# Substitutions in a minibinder for a MerR-type domain

This site mixes greasy helical surfaces with charged side chains and exposed loop backbone. A binder has to cover nonpolar groups without stranding polar ones away from water. The target is an HTH merR-type domain-containing protein from unclassified Acidobacteriota.

Target sequence, possibly one domain of the protein: MHIGSVAKKIGLTPDAIRFYERNALLPRPPRSAGGFREFADTDVQTLGFIRQVQGLGFTLKEVRELLELRQRRLQPCAPVRRRLEQKLLHVHGKLEDLQS

Starting 93-residue helical minibinder: SEEEEEEAFLKAGPKTQAGALEVLANIYLKRALKIIEKAKKSGKDKKKARKKVRKLIKKVKFLIFLLDYFQNPDPAAMEAFFEELEEEEAEEQ

Structure prediction before any mutation:
């Protein structure tokens, strides 16, 4: 899939995709016989992830770290989820108090 | 600085997905509490502070979602997460 088609599919500009390449958020795609970049399905999925994460206001450094986490070892998530959910409820309660 | 603290934790922090996500989420939660405390103490800019805290809450919700997503990536689950988040934002405005 060429850069123009990928850009259209994901809702990024070709310049944004080139920017992510230069910043090593993607491997450099191989070139076709005509000299155009060819993006694999996994590259398209990664670009989609980057777009969504940046849309939440994460910095480029944070996006890179989140991409790297895909490579780390698994561990049980439930204790971490429970702790974070409890802290999130606490913060939400403090936020409601602020409105008072 | 909170940016330096964030980078240091990510570099030297836990080797697992869940551990690293928890470290990052706690940074945002701590930042949110600081913003709330400052706004309560000053009595000023409460609307601006709420807006900033809500953005941090969204980041934390996403990190909690990633705890499961990295174990079993599913585009439908990601789409559902963002749909729910957009509905929540619309109700708050």
């Amino acid at each position: 899939m060429h850069i123009g088609s990928v850009a259209k599919k994901i809702g990024l500009t070709p310049d944004a995709i080139r920017f992510y390449e230069r910043n090593a958020l993607l491997p450099r795609p191989p070139r076709s016989a005509g000299g155009f970049r060819e993006f694999a399905d996994t590259d398209v999925q990664t670009l989609g992830f980057i777009r969504q994460v940046q849309g939440l206001g994460f910095t480029l450094k944070e996006v890179r770290e989140l991409l790297e986490l895909r490579q780390r070892r698994l561990q049980p998530c439930a204790p971490v989820r429970r702790r974070l959910e409890q802290k999130l409820l606490h913060v939400h309660g403090k936020l409601e108090d602020l409105q008072s | 600085s909170e940016e330096e603290e964030e980078e240091a934790f990510l570099k030297a922090g836990p080797k697992t997905q869940a551990g690293a996500l928890e470290v990052l989420a706690n940074i945002y939660l701590k930042r949110a509490l600081k913003i709330i405390e400052k706004a309560k103490k000053s009595g000023k800019d409460k609307k601006k502070a709420r807006k900033k805290v809500r953005k941090l809450i969204k980041k934390v919700k996403f990190l909690i979602f990633l705890l499961d997503y990295f174990q079993n990536p599913d585009p439908a689950a990601m789409e559902a997460f963002f749909e729910e988040l957009e509905e929540e934002e619309a109700e708050e405005q």

All structures and binding outcomes here are computed predictions, not measurements. Each design is built on and compared with the working design, the best so far, and its substitutions are discarded unless stated otherwise. Substituted residues belong to the binder, and their contact partners to the target.

## Lys40Glu and Asp68Glu

Lys40 in helix 2 rests on target Leu98, and Asp68 in helix 3 forms a salt bridge with Arg81. Predicted binding is about the same. Glu40 only grazes the target, while Glu68 keeps the bridge, suggesting that either acid serves.

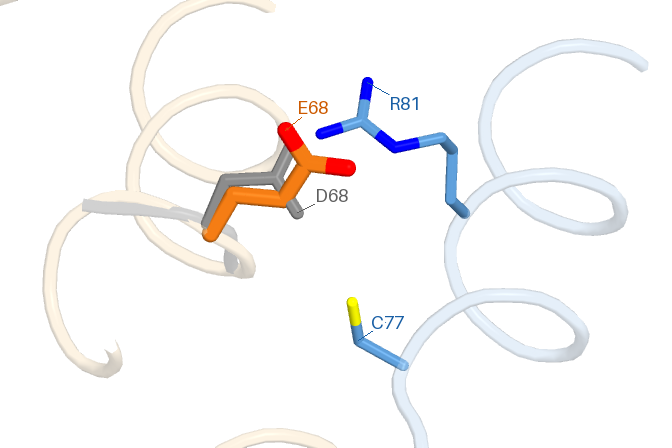
Asp68Glu near target Cys77 and Arg81, with the old side chain gray, the new one orange and target residues blue. These views use one predicted model apiece and draw its polar contacts as dashes; the text follows the consensus of the predictions, so the two can differ.

## Ile64Asn and Phe82Leu

Ile64 in helix 3 touches target Leu84 and Glu85; Phe82 in helix 4 touches Gln52 and Leu56. The design is predicted to bind about as well. Asn64 meets Arg81 and Leu84, and Leu82 retains its partners, so the ring seems dispensable.

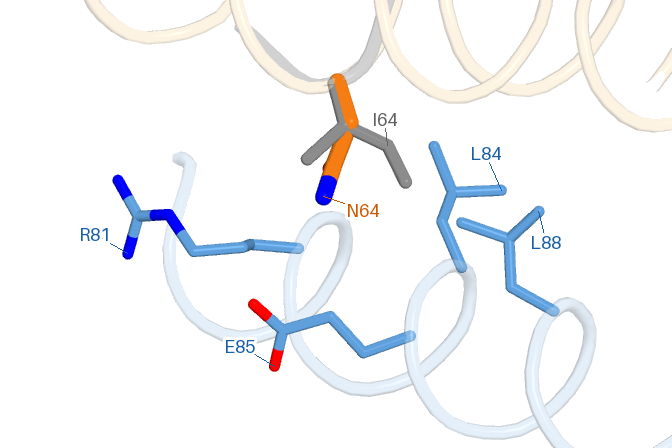
Ile64Asn with target Arg81, Leu84, Glu85 and Leu88.

## Val53Ala and Gln71Pro

In helix 3, Val53 contacts target Leu95 and Gln71 contacts Leu74. This pair is predicted to bind worse. Ala53 hardly reaches Leu95, and Pro71 lies against Arg70. Lost nonpolar contact or proline's strain on the helix could be responsible.

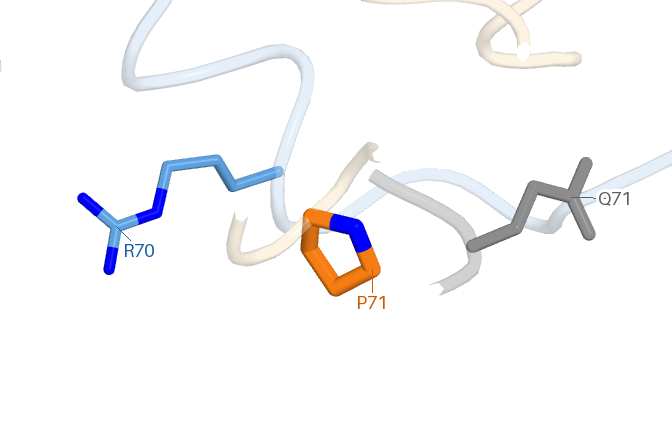
Gln71Pro near target Arg70, with the old binder overlaid on the new pose.

## Phe70Val and Met78Leu

Phe70 in helix 3 spans target Phe49, Leu69 and Arg70, while Met78 in helix 4 meets Phe49 and Gln52. Modelled binding holds steady. Val70 keeps only Leu69 and Leu78 only Phe49; the contacts do not explain why this shrinkage is tolerated.

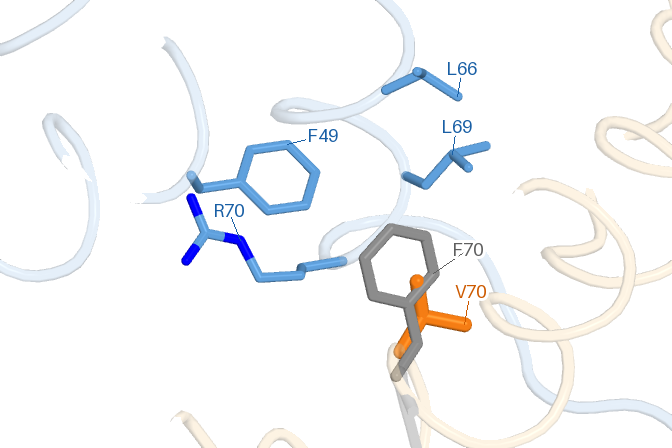
Phe70Val with target Phe49, Leu66, Leu69 and Arg70.

## Glu7Gln, Leu33Met and Phe70Lys

Glu7 in helix 1 brushes target Lys61, Leu33 in helix 2 meets Val91 and Lys94, and Phe70 covers Phe49, Leu69 and Arg70. The result is predicted to bind worse. Gln7 has no lasting contact, Met33 keeps its partners, and Lys70 retains only Arg70. Positive charge beside an arginine and a greasy patch is a plausible cause, though it is not tested alone.

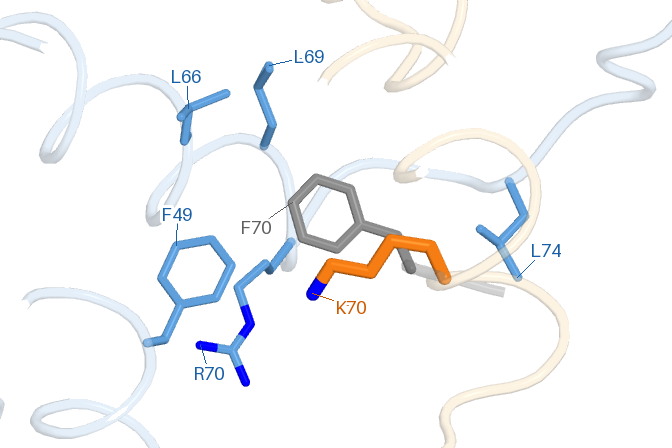
Phe70Lys with target Phe49, Leu69 and Arg70.

## Arg54Thr, Ile57Thr and Met78Leu

In helix 3, Arg54 skims target Leu95 and Gln99, and Ile57 sits against Leu88 and Val91. Met78 touches Phe49 and Gln52. Predicted binding is essentially unchanged. Thr54 still skims Leu95, and Leu78 keeps Phe49. Thr57 meets Leu88 and His92, perhaps helped by branching like isoleucine's.

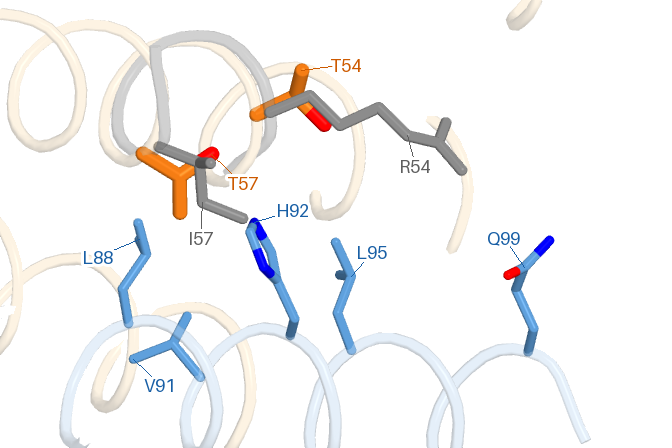
Ile57Thr and Arg54Thr with target Leu88, Val91, His92, Leu95 and Gln99.

## Glu6Asp and Arg54His

Glu6 in helix 1 lies against the like-charged target Glu62, and Arg54 grazes Leu95 and Gln99. The design is expected to bind similarly. Asp6 withdraws from the target, and His54 settles on Leu95. The charge repulsion apparently costs little.

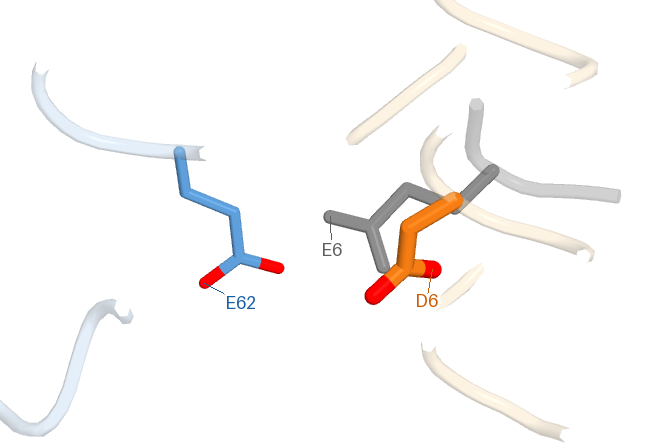
Glu6Asp near target Glu62.

## Leu21Pro and Arg50His

Leu21 in helix 2 touches target Leu69; Arg50 in helix 3 touches Leu95 and Gln99. Computed binding stays level. These contacts survive and His50 hydrogen-bonds to Gln99, but binder Gln17 loses its bond to the target Leu69 backbone. Gain and loss may cancel.

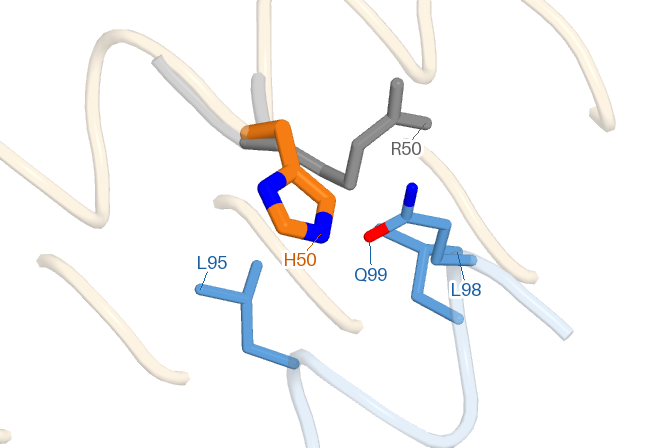
Arg50His with target Leu95, Leu98 and Gln99.

## Leu33Val and Ala39Tyr

Along helix 2, Leu33 meets target Val91 and Lys94, and Ala39 meets Leu98. No real change in binding is predicted. Val33 only brushes Val91 and Tyr39 finds no steady partner, suggesting that the original contacts contribute little.

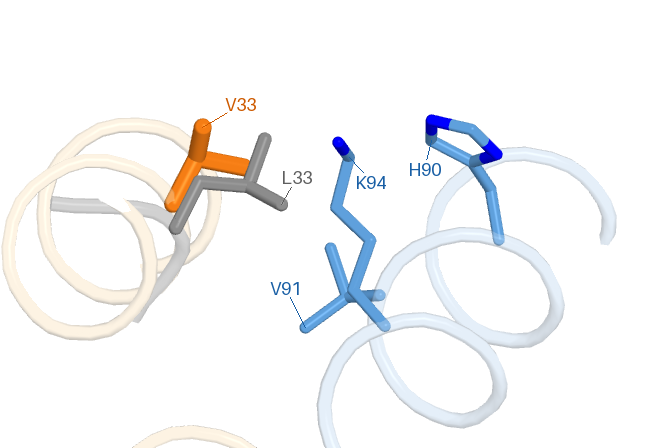
Leu33Val with target His90, Val91 and Lys94.

## Phe62Met and Leu66Asn

In helix 3, Phe62 nestles against target Val53, Leu56 and Phe58, and binder Leu66 against target Phe49 and Leu66. The design is predicted to bind worse. Met62 keeps its partners and adds Phe49, while Asn66 loses target Leu66. An amide is probably costly to bury in this hydrophobic patch, although losing the aromatic ring may also matter.

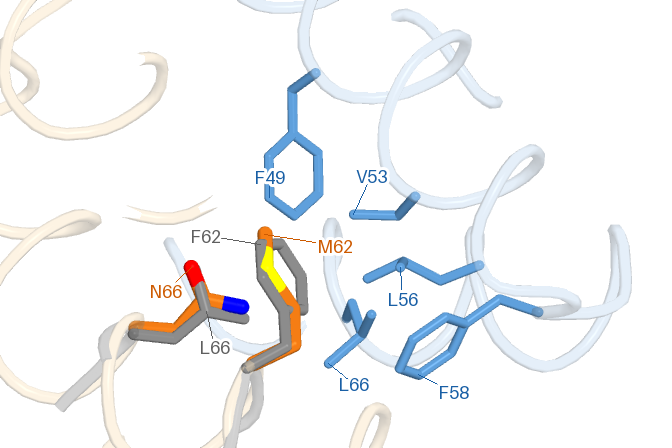
Phe62Met and Leu66Asn with target Phe49, Val53, Leu56, Phe58 and Leu66.

## Ala18Glu and Lys40Arg

Ala18, early in helix 2, contacts target Gln75 and Val80, and Lys40 contacts Leu98. Predicted binding is comparable. Glu18 adds a hydrogen bond to the Gln75 backbone, while Arg40 scarcely reaches Leu98. The new bond may merely repay the cost of stripping water from the acid.

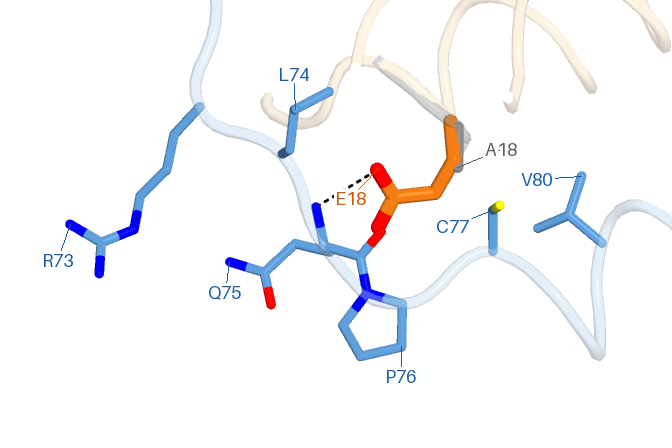
Ala18Glu with target Arg73 through Cys77 and Val80.

## Leu29Met and Lys46Val

Leu29 in helix 2 lies on target Lys87, Leu88 and Val91; Lys46 in helix 3 lies on Leu98. The variant is predicted to bind much as before. Both replacements keep the same partners, consistent with contacts that accept several nonpolar shapes.

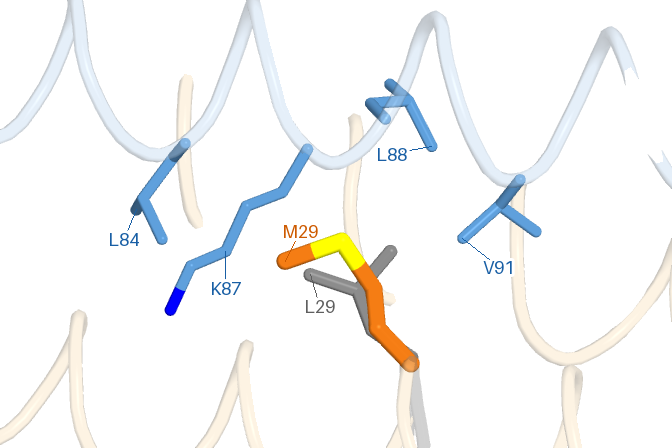
Leu29Met with target Leu84, Lys87, Leu88 and Val91.

## Leu21Met and Ile64Val

Leu21 touches target Leu69, and Ile64 touches Leu84 and Glu85. Modelled binding is again similar. Met21 loosens from Leu69, Val64 meets Arg81 and Leu84, and some packing elsewhere disappears. These losses leave the even outcome unexplained.

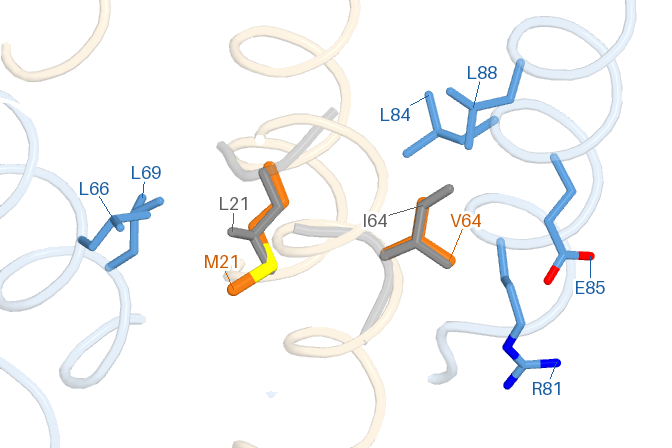
Ile64Val and Leu21Met with target Leu69, Arg81, Leu84 and Glu85.

## Leu21Arg, Leu24Phe and Asp68Ser

Leu21 rests on target Leu69, its helix 2 neighbor Leu24 grazes target Leu66, and Asp68 pairs with Arg81. This combination is predicted to bind worse. Phe24 reaches Glu65, but Arg21 has no stable contact and Ser68 cannot form the salt bridge. Either loss could contribute, since the tolerated variants at these positions keep some Leu69 contact or the negative charge.

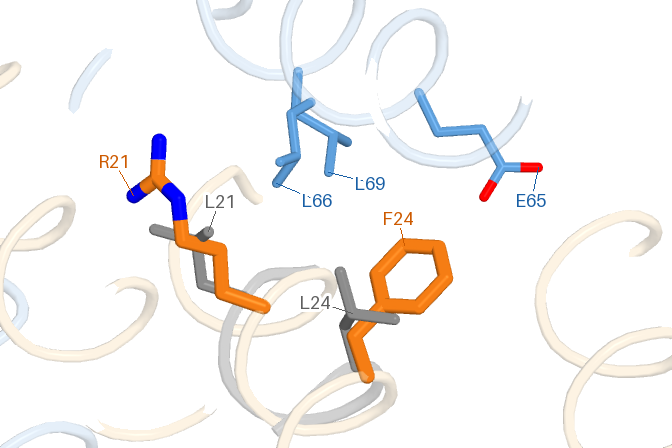
Leu24Phe and Leu21Arg with target Glu65, Leu66 and Leu69.

## Ala18Pro, Ala39Gly and Phe82Val

Ala18 meets target Gln75 and Val80, Ala39 meets Leu98, and Phe82 meets Gln52 and Leu56. The design is predicted to bind better, and all three substitutions enter the working design. Pro18 adds Cys77, Gly39 eases off Leu98, and Val82 keeps its partners as binder Lys58 and Leu85 reach target Leu56. Proline suits a helix's first turn and may steady it while extending nonpolar contact, but its effect is not isolated.

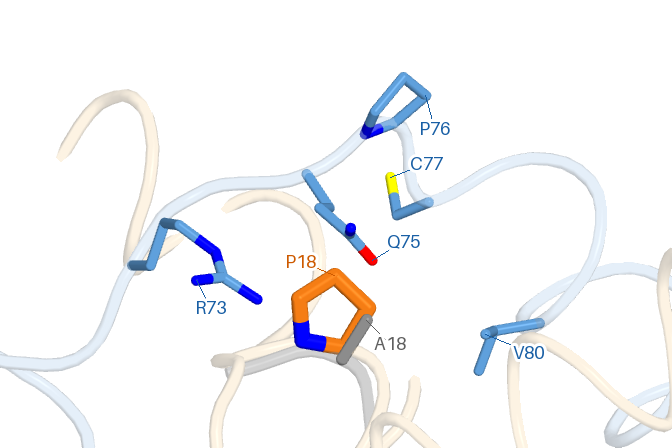
Ala18Pro with target Gln75, Cys77 and Val80.

## Phe9Asp, Ile64Trp and Leu67Ile

Phe9 in helix 1 has no steady partner. Ile64 now touches target Leu84, and Leu67 in helix 3 touches Cys77, Val80 and Arg81. The variant is predicted to bind worse. Asp9 remains off the target. Trp64 hydrogen-bonds to Glu85 and the Arg81 backbone, yet Ile67 loses Arg81, and binder Leu29 and Ile57 lose target Leu88. The bulky indole may disturb nearby packing, though the other substitutions could share the blame.

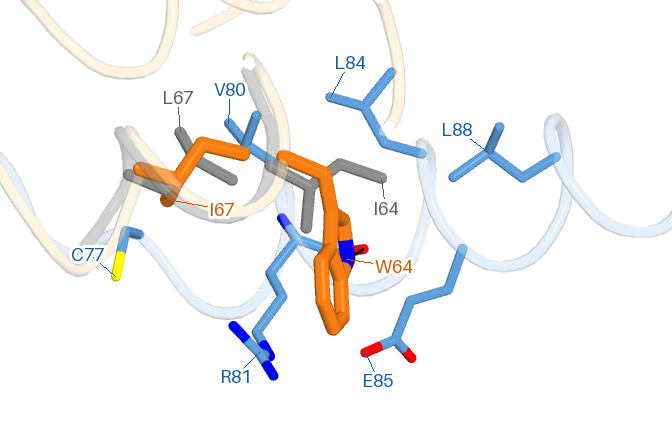
Ile64Trp and Leu67Ile with target Cys77, Val80, Arg81, Leu84, Glu85 and Leu88.

## Phe9Tyr, Gln71Ile and Glu86Lys

Phe9 lacks a steady contact, Gln71 now hydrogen-bonds to the target Gln75 backbone, and Glu86 in helix 4 skims Gly55 and Leu56. Predicted binding hardly moves. Tyr9 stays unengaged, Ile71 brushes Leu74 and Cys77, and Lys86 rests on Gly55. The lost hydrogen bond seems expendable.

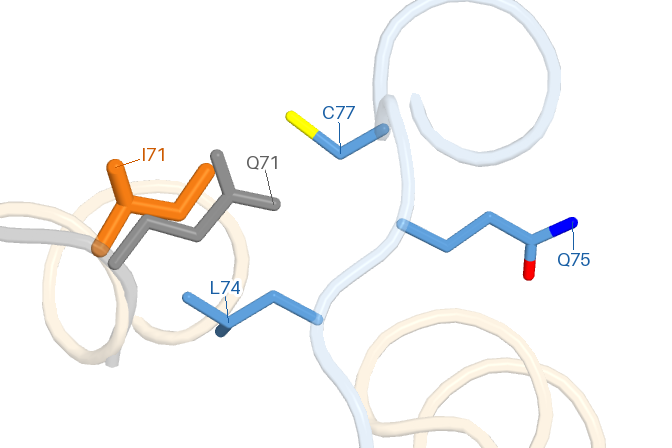
Gln71Ile with target Leu74, Gln75 and Cys77.

## Phe9Leu, Gln17Tyr and Met78Phe

Gln17 opens helix 2, hydrogen-bonding to the backbone of target Leu69 and Arg70, touching Arg72 and Leu74, and pairing backbone to backbone with Arg73. Phe9 is unengaged, and Met78 meets Phe49 and Gln52. This design is predicted to bind worse. Leu9 gains no partner and Phe78 keeps the same ones. Tyr17 lies on Leu69 and Leu74 and retains the Arg73 bond, but loses the side-chain bonds. The rigid rings may fit poorly, though no single cause is established.

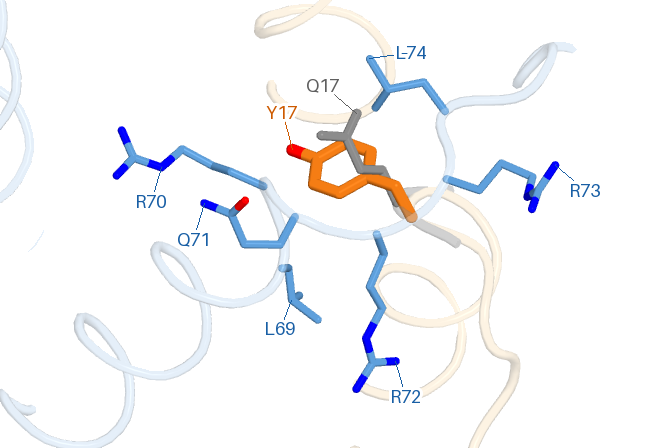
Gln17Tyr with target Leu69 through Leu74.

## Gln17Met and Lys59Gln

Gln17 has the same bonds and contacts along target Leu69 to Leu74. Lys59 in helix 3 touches Phe58 and forms a salt bridge with Glu62. The pair is predicted to bind better, and both are kept. Met17 lies on Leu69 and Leu74 and retains the Arg73 backbone bond. Gln59 stays on Phe58 and trades the bridge for hydrogen bonds to the Leu56 and Gly57 backbone.

Tyr17 has the same partners as Met17, so those contacts alone cannot explain the gain. Methionine's flexibility, the Gln59 bonds or both may be responsible.

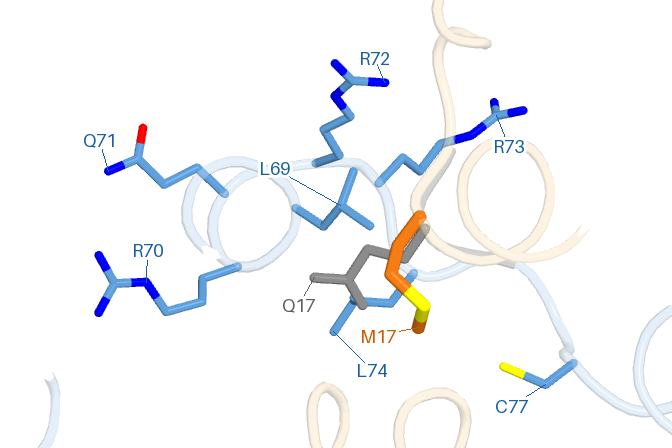
Gln17Met with target Leu69 through Leu74 and Cys77.

## The resulting design

The best design carries Gln17Met, Ala18Pro, Ala39Gly, Lys59Gln and Phe82Val. It is predicted to bind far better than the start, with a confidently modelled interface.

Final sequence: SEEEEEEAFLKAGPKTMPGALEVLANIYLKRALKIIEKGKKSGKDKKKARKKVRKLIKQVKFLIFLLDYFQNPDPAAMEAFVEELEEEEAEEQ

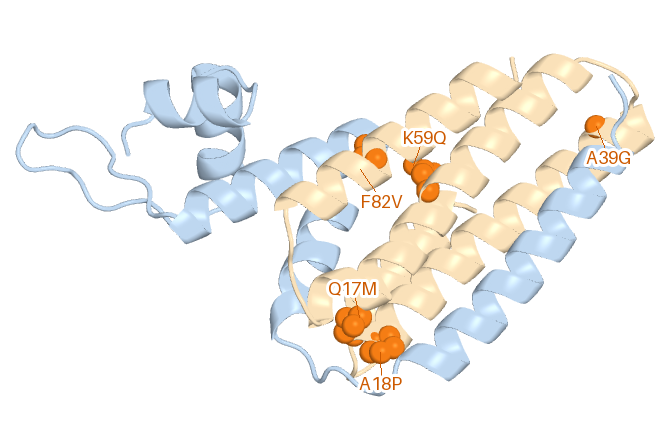
The final complex, with the target pale blue, the binder pale orange and side chains that differ from the start as orange spheres.

## What this target wants

The predictions favor a hydrophobic face on binder helix 3. Binder Phe62, Leu63, Leu66 and Phe70 cover the patch around target Phe49, Phe58, Leu66 and Leu69. Binder Val53, Ile57, Ile64 and Leu67, helped by Leu29 from helix 2, follow the target helix from Cys77 to Leu95.

Around that core, the favored combination puts flexible, nonpolar Met17 and compact Pro18 beside the target's Arg72 to Pro76 loop. It also offers an amide at binder position 59 to the target backbone and an acid at 68 to target Arg81. Smaller nonpolar side chains are tolerated at binder positions 70, 78 and 82.

Designs predicted to bind worse include those with a polar residue at binder position 66, positive charge at 21 or 70, no acid at 68, large rings at 17 or 64, or Ala53 with Pro71. Each feature appears alongside other substitutions, so these warnings are inferences. Overall, the predictions favor keeping the nonpolar packing intact over adding hydrogen bonds at its expense.